# Reading an Interface: A Minibinder on a YfiR Family Protein

The target is a YfiR family protein from Pseudomonadota; the sequence shown may be a single domain of it.

Target sequence: MINRFSPSACLIRITAWAAAALSCAGIACGAEAQTDGLSNSAEYITGFVHYVHWQGEDRLPAWTVCIVGDVPVEQDRVYAGRIVRGKPFAIHRIDAEAALNNCQVLDLSAADAATTDKLLARVRRQPILAVGSGSGFCTAGGQICLHLGGAPAAEQQKFEVNISAMREAALVVSSRLLTLGSSRTAGKDTP

The binder is a 64-residue minibinder with three helices joined by loops.

Starting binder sequence: NLYDELPDLFGDGEEGEKKHEQFAKRAMKELGLKSEFEVMFAFDDPERLKVAKRIVKEVIKENQ

Predicted starting complex, target first:
């Protein structure tokens, strides 16, 4: 009963479909947010691992997510108990100087620009899925850039996949992920 | 994991993407989920997995 009206904050939950006669205008419950159930990097990263494959992944004991910068520790709970292709997640909060060879994912969504540039140079051609914030992250050669903290531009997807960066890292990405977000093929030529 | 099998079950290309889209929309509706990414972890719950498996079969059958 209540769920009909707004487990997701239906705007006009009462027979709301009539009041949502312009719900095609995005006034209905949650309709204003395109992928509105997820709001942080951990949620998106757990999803990305479903669609990205690492060479030799069968031998990995876990999906190691290395985090640099001030990603809220509360987000670690998103990974708890999560299993993808038979493996749990392992979260390593590291500084910018730490070794990266055990990381499958590098969460740079809360790192500053200087740190991001240094780490992207360090992971170049390594099989590490680098995830950061803003289109500049993809332009700088990052694999996936998130668009979570900006103005709600309804036409922009929540993430963009940099296909050339994925190839340079020898990461295999499912075509389904490319349709769930946006993608670029001709990423910026970053030396 | 059924989610890892979806590309093989639905196929690639436009036909596969169509089946994925139909599956995701039905799963979101039946499971009360707000985004396609939430569908990704529906398979961790045995009851939701059961619903998801039925929807996969229905989507495949409807696109014969």
């Amino acid at each position: 009963m209540i769920n009909r009206f707004s487990p997701s904050a239906c705007l006009i939950r009462i027979t709301a479909w009539a009041a949502a006669a312009l719900s095609c205008a995005g006034i209905a419950c949650g309709a204003e947010a395109q992928t509105d159930g997820l709001s942080n990097s951990a949620e998106y990263i757990t999803g990305f691992v479903h669609y990205v494959h690492w060479q030799g992944e069968d031998r990995l004991p876990a999906w190691t997510v290395c985090i640099v910068g001030d990603v809220p520790v509360e987000q670690d709970r998103v990974y708890a108990g999560r299993i993808v292709r038979g493996k749990p997640f392992a979260i390593h909060r590291i500084d910018a100087e730490a070794a990266l060879n055990n990381c499958q994912v590098l969460d740079l969504s809360a790192a500053d620009a200087a740190t991001t540039d240094k780490l992207l140079a360090r992971v170049r051609r390594q099989p590490i899925l680098a995830v950061g914030s803003g289109s500049g992250f993809c332009t700088a050669g990052g694999q996936i850039c998130l668009h979570l903290g900006g103005a709600p531009a309804a036409e922009q997807q929540k993430f963009e996949v940099n296909i050339s960066a994925m190839r340079e890292a020898a990461l295999v990405v499912s075509s389904r992920l490319l349709t769930l977000g946006s993608s670029r093929t001709a990423g910026k030529d970053t030396p | 994991n059924l989610y890892d099998e979806l590309p093989d079950l639905f196929g690639d290309g436009e036909e596969g993407e169509k089946k994925h889209e139909q599956f995701a929309k039905r799963a979101m509706k039946e499971l009360g989920l707000k985004s396609e990414f939430e569908v990704m972890f529906a398979f961790d719950d045995p009851e939701r997995l059961k619903v998801a498996k039925r929807i996969v079969k229905e989507v495949i059958k409807e696109n014969q």

The starting design has no trustworthy predicted placement on the target, so we cannot yet say which of its residues touch what. Each round below applies one or more mutations to the reference, meaning the best design so far, and compares the result with it. No measured affinities support any of this: the structures and the outcomes are both computed.

## The first and third helices

Round 1 makes Tyr3His/Glu36Asp. Tyr3 lies in the binder's first helix and Glu36 in its third. With no reliable pose, the contacts of both old residues are unknown. The pair is predicted to diminish binding, so the reference stays as it is. The new pose is no clearer than the old one. Histidine is a smaller, more polar ring than tyrosine, and aspartate keeps glutamate's charge on a shorter side chain, but the contacts do not explain the result or divide it between the two.

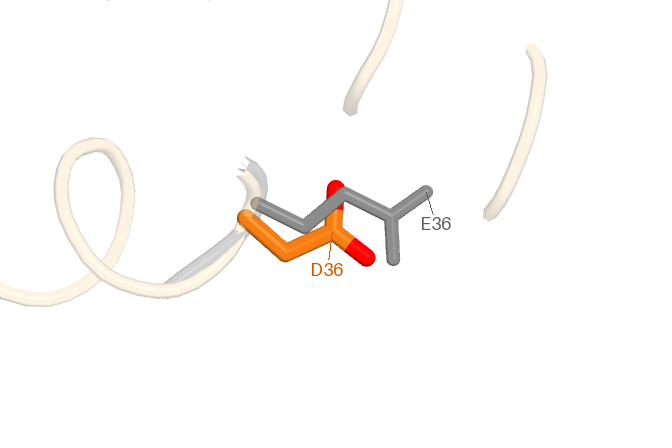
Close-up of Glu36Asp, with the old side chain in gray and the new one in orange; the old binder is laid onto the new pose, and no target residue is close enough to be drawn. Only one of the repeated predictions is pictured each time, with dashes for its possible hydrogen bonds; the text counts only contacts that most of the models share.

Round 2 makes Glu38Ala, also in the third helix, where the old glutamate again has no reliable contacts. Predicted binding is stronger, and Ala38 enters the reference. The pose can now be read, and it places Ala38 against the target's Asp36. A likely reason is charge: a glutamate here would sit near another acid, and alanine removes that repulsion.

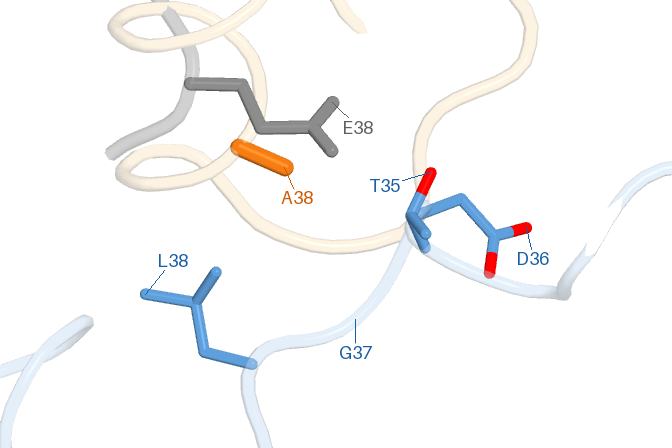
Close-up of Glu38Ala, with the target's Thr35, Asp36, Gly37 and Leu38.

Round 3 returns to the first helix with Tyr3Glu. In the reference, Tyr3 rests against the target's Tyr51. The mutation is predicted to boost binding, and it is kept. Glu3 now lies against His50 instead. Nearby, the binder's Pro7 gains contacts with His50 and Tyr51 and a hydrogen bond from its backbone to Ser174, while Met40 loses its contact with Gly47. An acid beside a histidine, which can carry positive charge, is a plausible source of the gain.

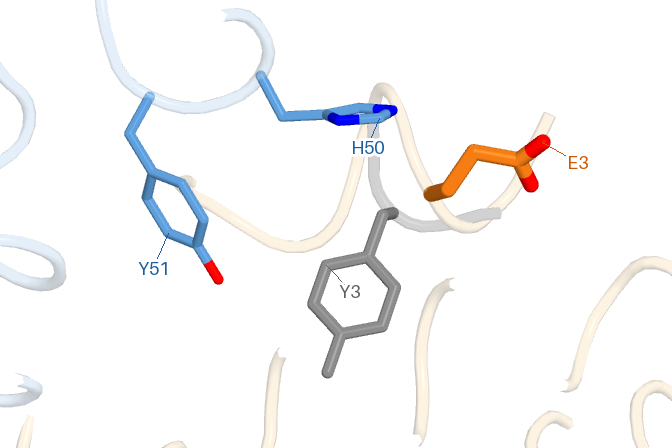
Close-up of Tyr3Glu, with the target's His50 and Tyr51.

Round 4 makes Phe37Met in the third helix. Phe37 is deeply engaged, touching the target's Leu38, Tyr44, Gly47, Phe48, Tyr51, Phe159, Leu177 and Leu180. Predicted binding is much weaker, and the reference keeps Phe37. Met37 has no reliably placed contacts. Methionine is hydrophobic too, so a loss of greasiness cannot be the whole story, and the contacts do not supply the rest.

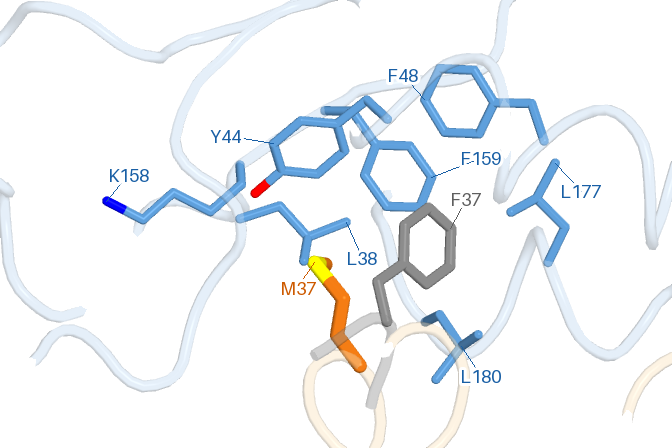
Close-up of Phe37Met, with the target's Leu38, Tyr44, Phe48, Lys158, Phe159, Leu177 and Leu180.

Round 5 makes Asp4Gly in the first helix. Asp4 lies against the target's Val84 and Arg85, and its side chain hydrogen-bonds to the backbone of Arg85. The mutation is predicted to diminish binding severely, and it is dropped. Gly4 only grazes His50. Glu3 gains a salt bridge with Arg82, but Pro7 loses its contacts with His50 and Tyr51 and its bond to Ser174. Glycine has no side chain with which to replace the lost hydrogen bond, which probably matters.

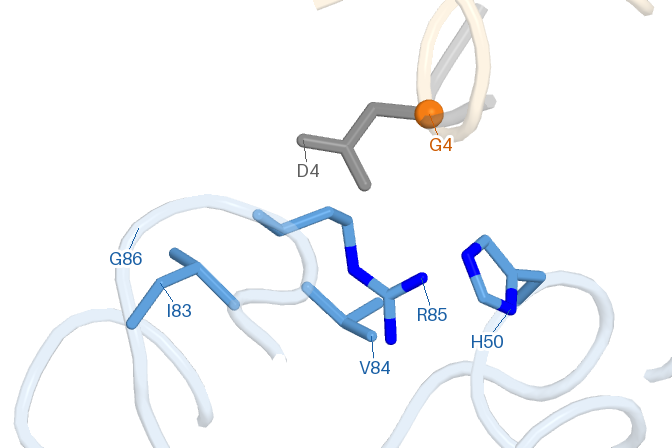
Close-up of Asp4Gly, with the target's His50, Ile83, Val84, Arg85 and Gly86.

## Along the third helix

Round 6 makes Phe37Met/Asp44Thr. Phe37 has the broad hydrophobic contacts described above, and Asp44, further along the same helix, forms a salt bridge with the target's Arg82. Predicted binding is far weaker, and the reference is unchanged. Neither new residue has a reliable placement. Threonine carries no charge and cannot restore the salt bridge, but Phe37Met has already shown a large drop alone, so the share owed to Asp44Thr stays unknown.

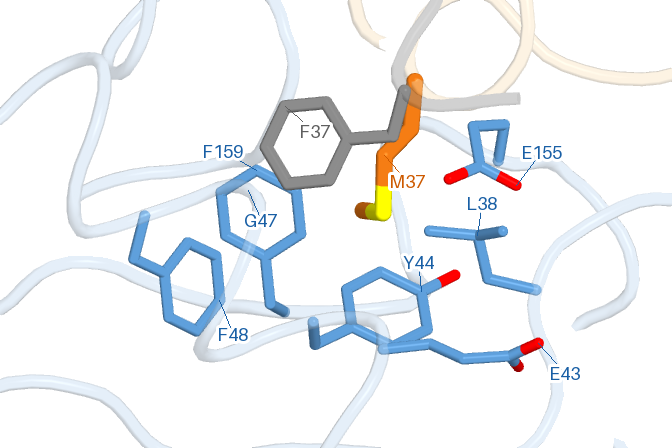
Close-up of Phe37Met from the double mutant, laid onto the earlier design's pose, with the target's Leu38, Glu43, Tyr44, Gly47, Phe48, Glu155 and Phe159.

Round 7 makes Phe37Ser, at the same well-packed position. This mutation, too, is predicted to diminish binding by a large margin, and Phe37 remains. Ser37 has no reliably placed contacts. Serine is small and polar, a poor substitute for a large hydrophobic side chain among leucines and aromatic rings, and that is the likely reason.

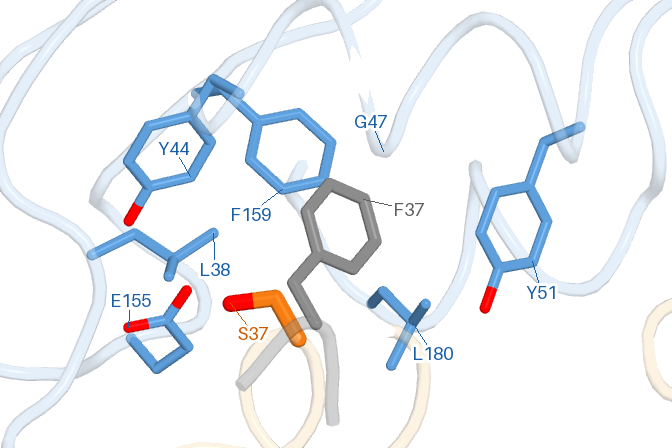
Close-up of Phe37Ser, laid onto the earlier design's pose, with the target's Leu38, Tyr44, Gly47, Tyr51, Glu155, Phe159 and Leu180.

Round 8 makes Phe37Met/Met40Ile. Phe37 fills the same hydrophobic site, and Met40, one position along the interface, touches the target's His50 and Tyr51. Predicted binding is stronger, and both mutations join the reference. Met37 now reaches Leu38, Tyr44, Gly47, Phe48, Tyr51 and Phe159, though not Leu177 or Leu180, and Ile40 keeps both of Met40's contacts. Glu3 gains a hydrogen bond to His50 and a salt bridge with Arg82, while Glu36 loses a hydrogen bond to Tyr51. Since Phe37Met alone does badly in the same reference, the combination matters; Met40Ile is never tried alone. Perhaps the two hydrophobic side chains suit each other in size.

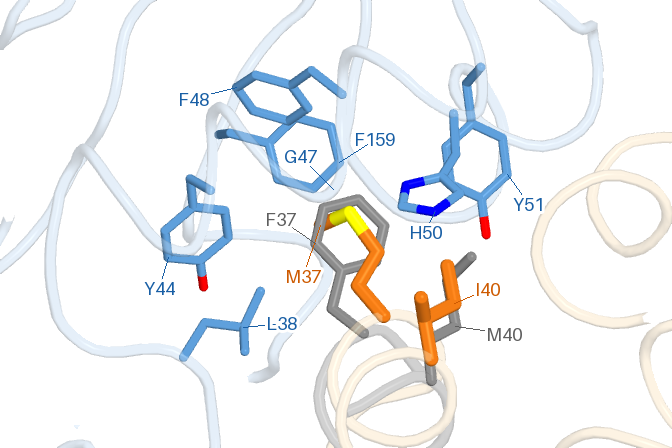
Close-up of Phe37Met and Met40Ile, with the target's Leu38, Tyr44, Gly47, Phe48, His50, Tyr51 and Phe159.

## The first helix and the loop before the third

Round 9 makes Glu3Asn/Asp4Gln. Glu3 touches His50, hydrogen-bonds to it, and pairs with Arg82; Asp4 lies against Arg85 and hydrogen-bonds to its backbone. Together the mutations are predicted to diminish binding greatly, and the reference stands. Asn3 makes no steady contact, and Gln4 shifts to Ile83. Pro7's backbone bond to Ser174 and a salt bridge between the binder's Glu21 and the target's Arg176 also disappear. Both changes remove negative charge near arginines, a reasonable explanation that cannot be split between them here.

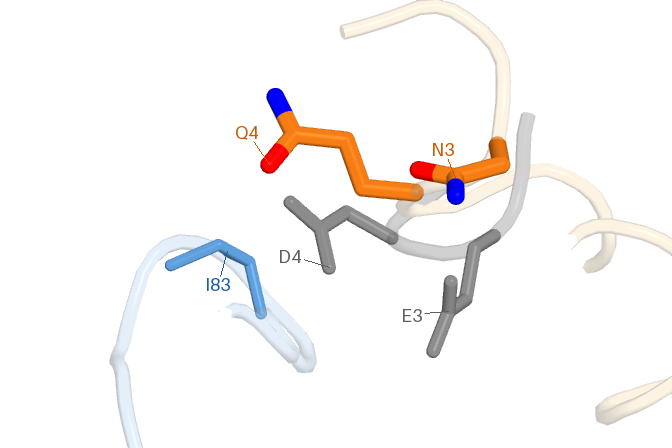
Close-up of Asp4Gln and Glu3Asn, with the old binder laid onto the new pose and the target's Ile83.

Round 10 makes Leu33His in the loop leading into the third helix. Leu33 only brushes the target's Thr35 and Asp36. Predicted binding is much weaker, and Leu33 stays. His33 does touch Thr35, yet Glu3 loses its hydrogen bond to His50 and its salt bridge with Arg82. Histidine is more polar than leucine, which may count against it, but the local contacts do not explain so large a drop.

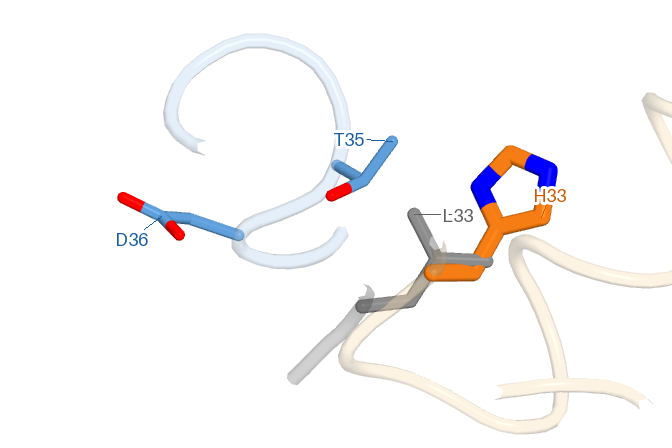
Close-up of Leu33His, with the target's Thr35 and Asp36.

Round 11 tests Asp4Gln by itself, again replacing the residue that holds the backbone of Arg85. The predicted loss of binding is large, and the mutation is not kept. Gln4 lies against Ile83. Glu3 now hydrogen-bonds to His50 through its backbone rather than its side chain, Pro7 loses its bond to Ser174, and Ile40 loses Tyr51. Glutamine is longer than aspartate and uncharged, and either difference could be to blame. This change alone is enough for a large drop, though Glu3Asn may still have added to the one in round 9.

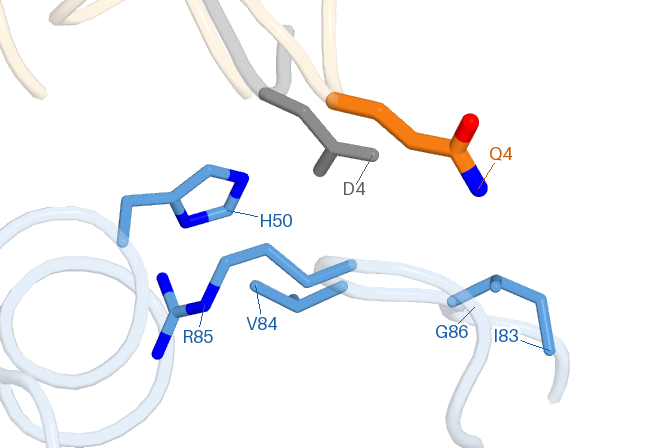
Close-up of Asp4Gln, with the target's His50, Ile83, Val84, Arg85 and Gly86.

Round 12 makes Asp4Asn, a closer match in size at the same contact with Arg85. Binding is again predicted to be far weaker, and Asp4 remains. Asn4 barely reaches Val84 and Arg85, and the hydrogen bond is gone. Since asparagine is nearly the same size as aspartate, the missing negative charge is the likelier cause.

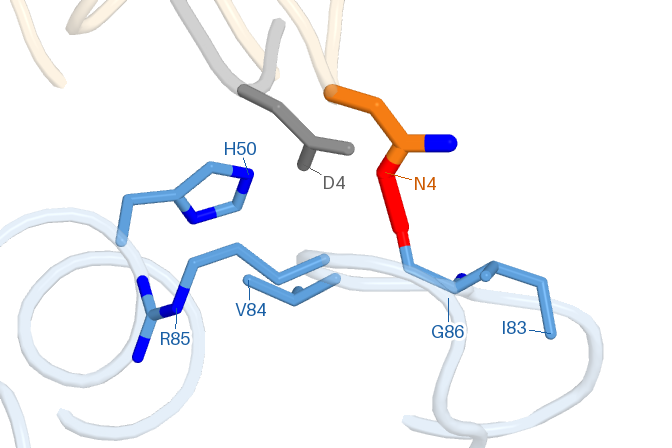
Close-up of Asp4Asn, with the target's His50, Ile83, Val84, Arg85 and Gly86.

## Around Arg82 and Asp36

Round 13 makes Asp44Asn in the third helix, where Asp44 forms its salt bridge with the target's Arg82. The mutation is predicted to diminish binding strongly, and the reference is unchanged. Asn44 has no reliable placement. Asparagine is similar in size but neutral, so it cannot form the salt bridge, which is the simplest explanation.

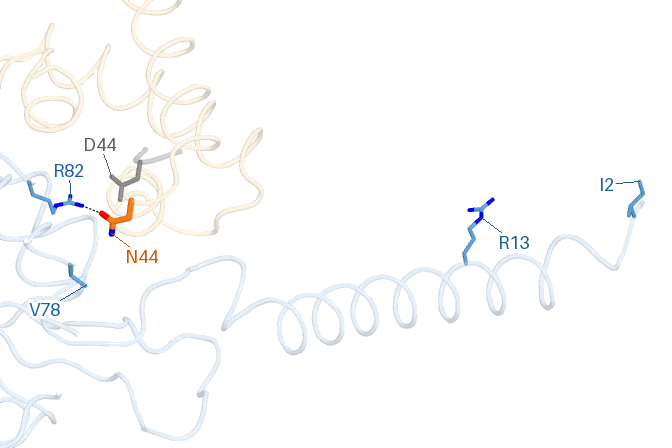
Close-up of Asp44Asn, with the target's Ile2, Arg13, Val78 and Arg82.

Round 14 makes Leu33Met, in the loop where leucine only brushes Thr35 and Asp36. Predicted binding is stronger, and Met33 is carried forward. It settles against Asp36. Elsewhere, the binder's Asp12 gains a hydrogen bond to Ser175 and Ala38 gains contacts with Gly37 and Leu38, while Glu3 gives up its salt bridge with Arg82. Methionine stays hydrophobic but is longer and more flexible than leucine, which may help it reach the surface.

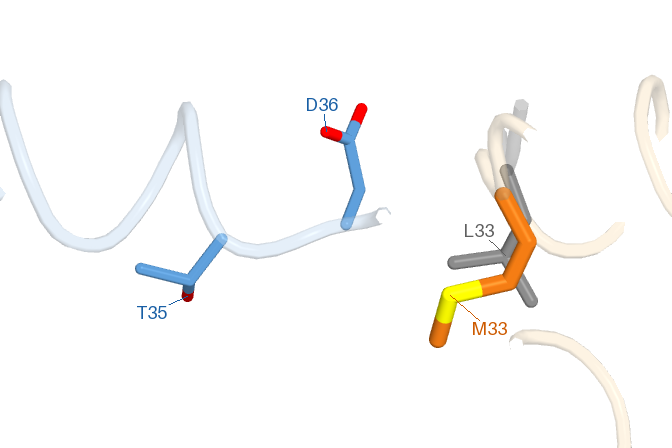
Close-up of Leu33Met, with the target's Thr35 and Asp36.

## The first and second helices

Round 15 makes Asp4Ile, replacing the hydrogen bond to Arg85's backbone with a purely hydrophobic side chain. Predicted binding is much weaker, and Asp4 stays. Ile4 finds no steady contact. The neighboring Glu5 picks up a hydrogen bond to the backbone of Arg85, but Glu3 loses His50, and Pro7 and Asp8 both lose their hydrogen bonds to Ser174. Isoleucine can offer neither charge nor a side-chain hydrogen bond, a likely reason for the drop.

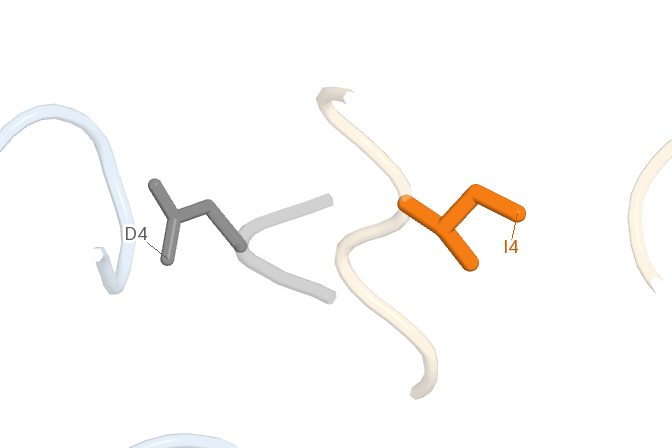
Close-up of Asp4Ile, with the old binder laid onto the new pose; no target residue is close enough to be drawn.

Round 16 makes His20Met/Phe41Tyr. His20, in the second helix, lies against the target's Arg176; Phe41, in the third, touches Leu38, Glu43, Thr46, Val78 and Arg82. The pair is predicted to diminish binding greatly, and neither mutation is kept. Neither new residue is reliably placed. Tyrosine adds a polar hydroxyl to a ring that is partly among hydrophobic neighbors, which may hurt, but the round does not separate it from His20Met.

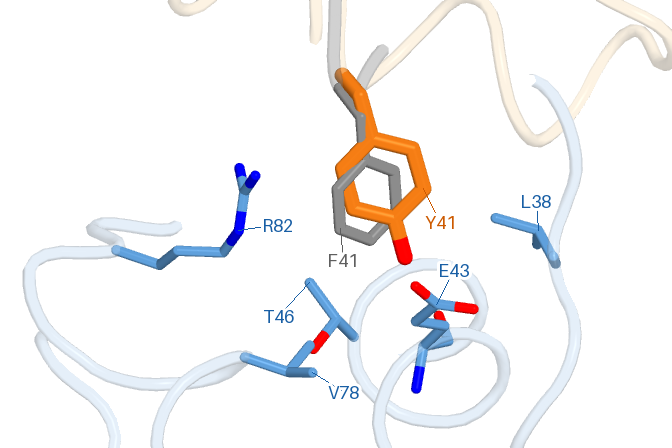
Close-up of Phe41Tyr, laid onto the earlier design's pose, with the target's Leu38, Glu43, Thr46, Val78 and Arg82.

Round 17 makes Asp4Gly once more, now in a reference that carries Met33, Met37 and Ile40. Asp4 still holds the backbone of Arg85. Predicted binding is far weaker, as it was for this mutation in the earlier reference, and Asp4 is retained. Gly4 only grazes Arg85, and Pro7, Asp8 and Asp12 lose their hydrogen bonds to Ser174 and Ser175. The missing side chain is again the natural explanation.

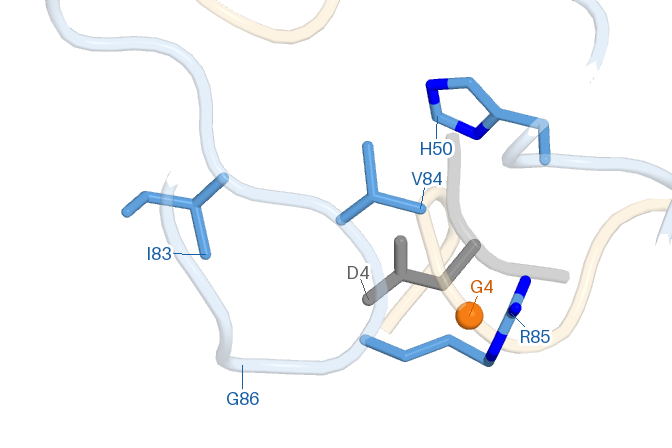
Close-up of Asp4Gly in the later reference, with the target's His50, Ile83, Val84, Arg85 and Gly86.

## The finished interface

The series ends here, and the best design is the one from round 14. It carries Tyr3Glu, Leu33Met, Phe37Met, Glu38Ala and Met40Ile, and its predicted binding is far stronger than that of the start.

Final binder sequence: NLEDELPDLFGDGEEGEKKHEQFAKRAMKELGMKSEMAVIFAFDDPERLKVAKRIVKEVIKENQ

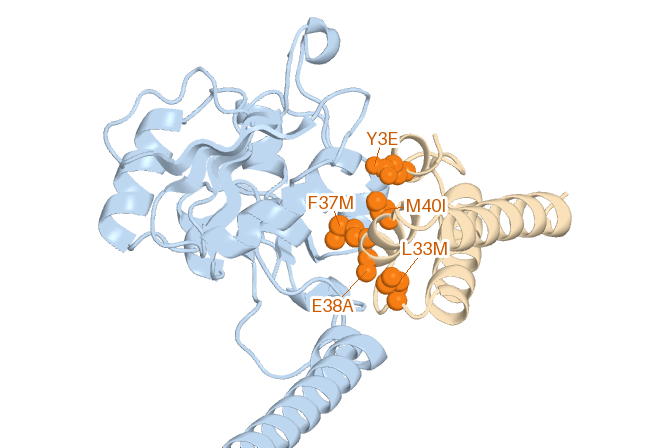
The whole final complex, with the target in pale blue, the binder in pale orange, and the side chains that differ from the start as orange spheres.

## What this target wants from a binder

The predictions favor a hydrophobic center ringed by acids. At the center, position 37 needs a large hydrophobic side chain facing Leu38, Tyr44, Phe48 and Phe159. Phenylalanine serves with Met40, and methionine serves with Ile40, but methionine beside Met40 does poorly, as does serine. Positions 37 and 40 are therefore best chosen together. Phe41 extends this surface toward Val78, though its only test is tangled with a change at His20.

At the edge, aspartate at position 4 is the most consistent demand. Glycine, glutamine, asparagine and isoleucine each bring a large predicted loss there; glutamate is untested. Asp44 should keep its charge for Arg82, since asparagine alone costs a great deal. Glutamate at position 3 is favored over tyrosine near His50, while the histidine and asparagine tried there came with other mutations and remain open questions. Glu17, Glu21 and Glu36 all pair with Arg176 in the final model, which suits their charge, but none is tested alone.

Near the target's Asp36, the predictions favor alanine over glutamate at position 38, and methionine over leucine at 33, with histidine doing badly at 33. The final model also pairs Lys34 with Asp36, as opposite charges should. The things to avoid are an acid facing Asp36, neutral replacements for Asp4 or Asp44, and a small polar residue in the hydrophobic center.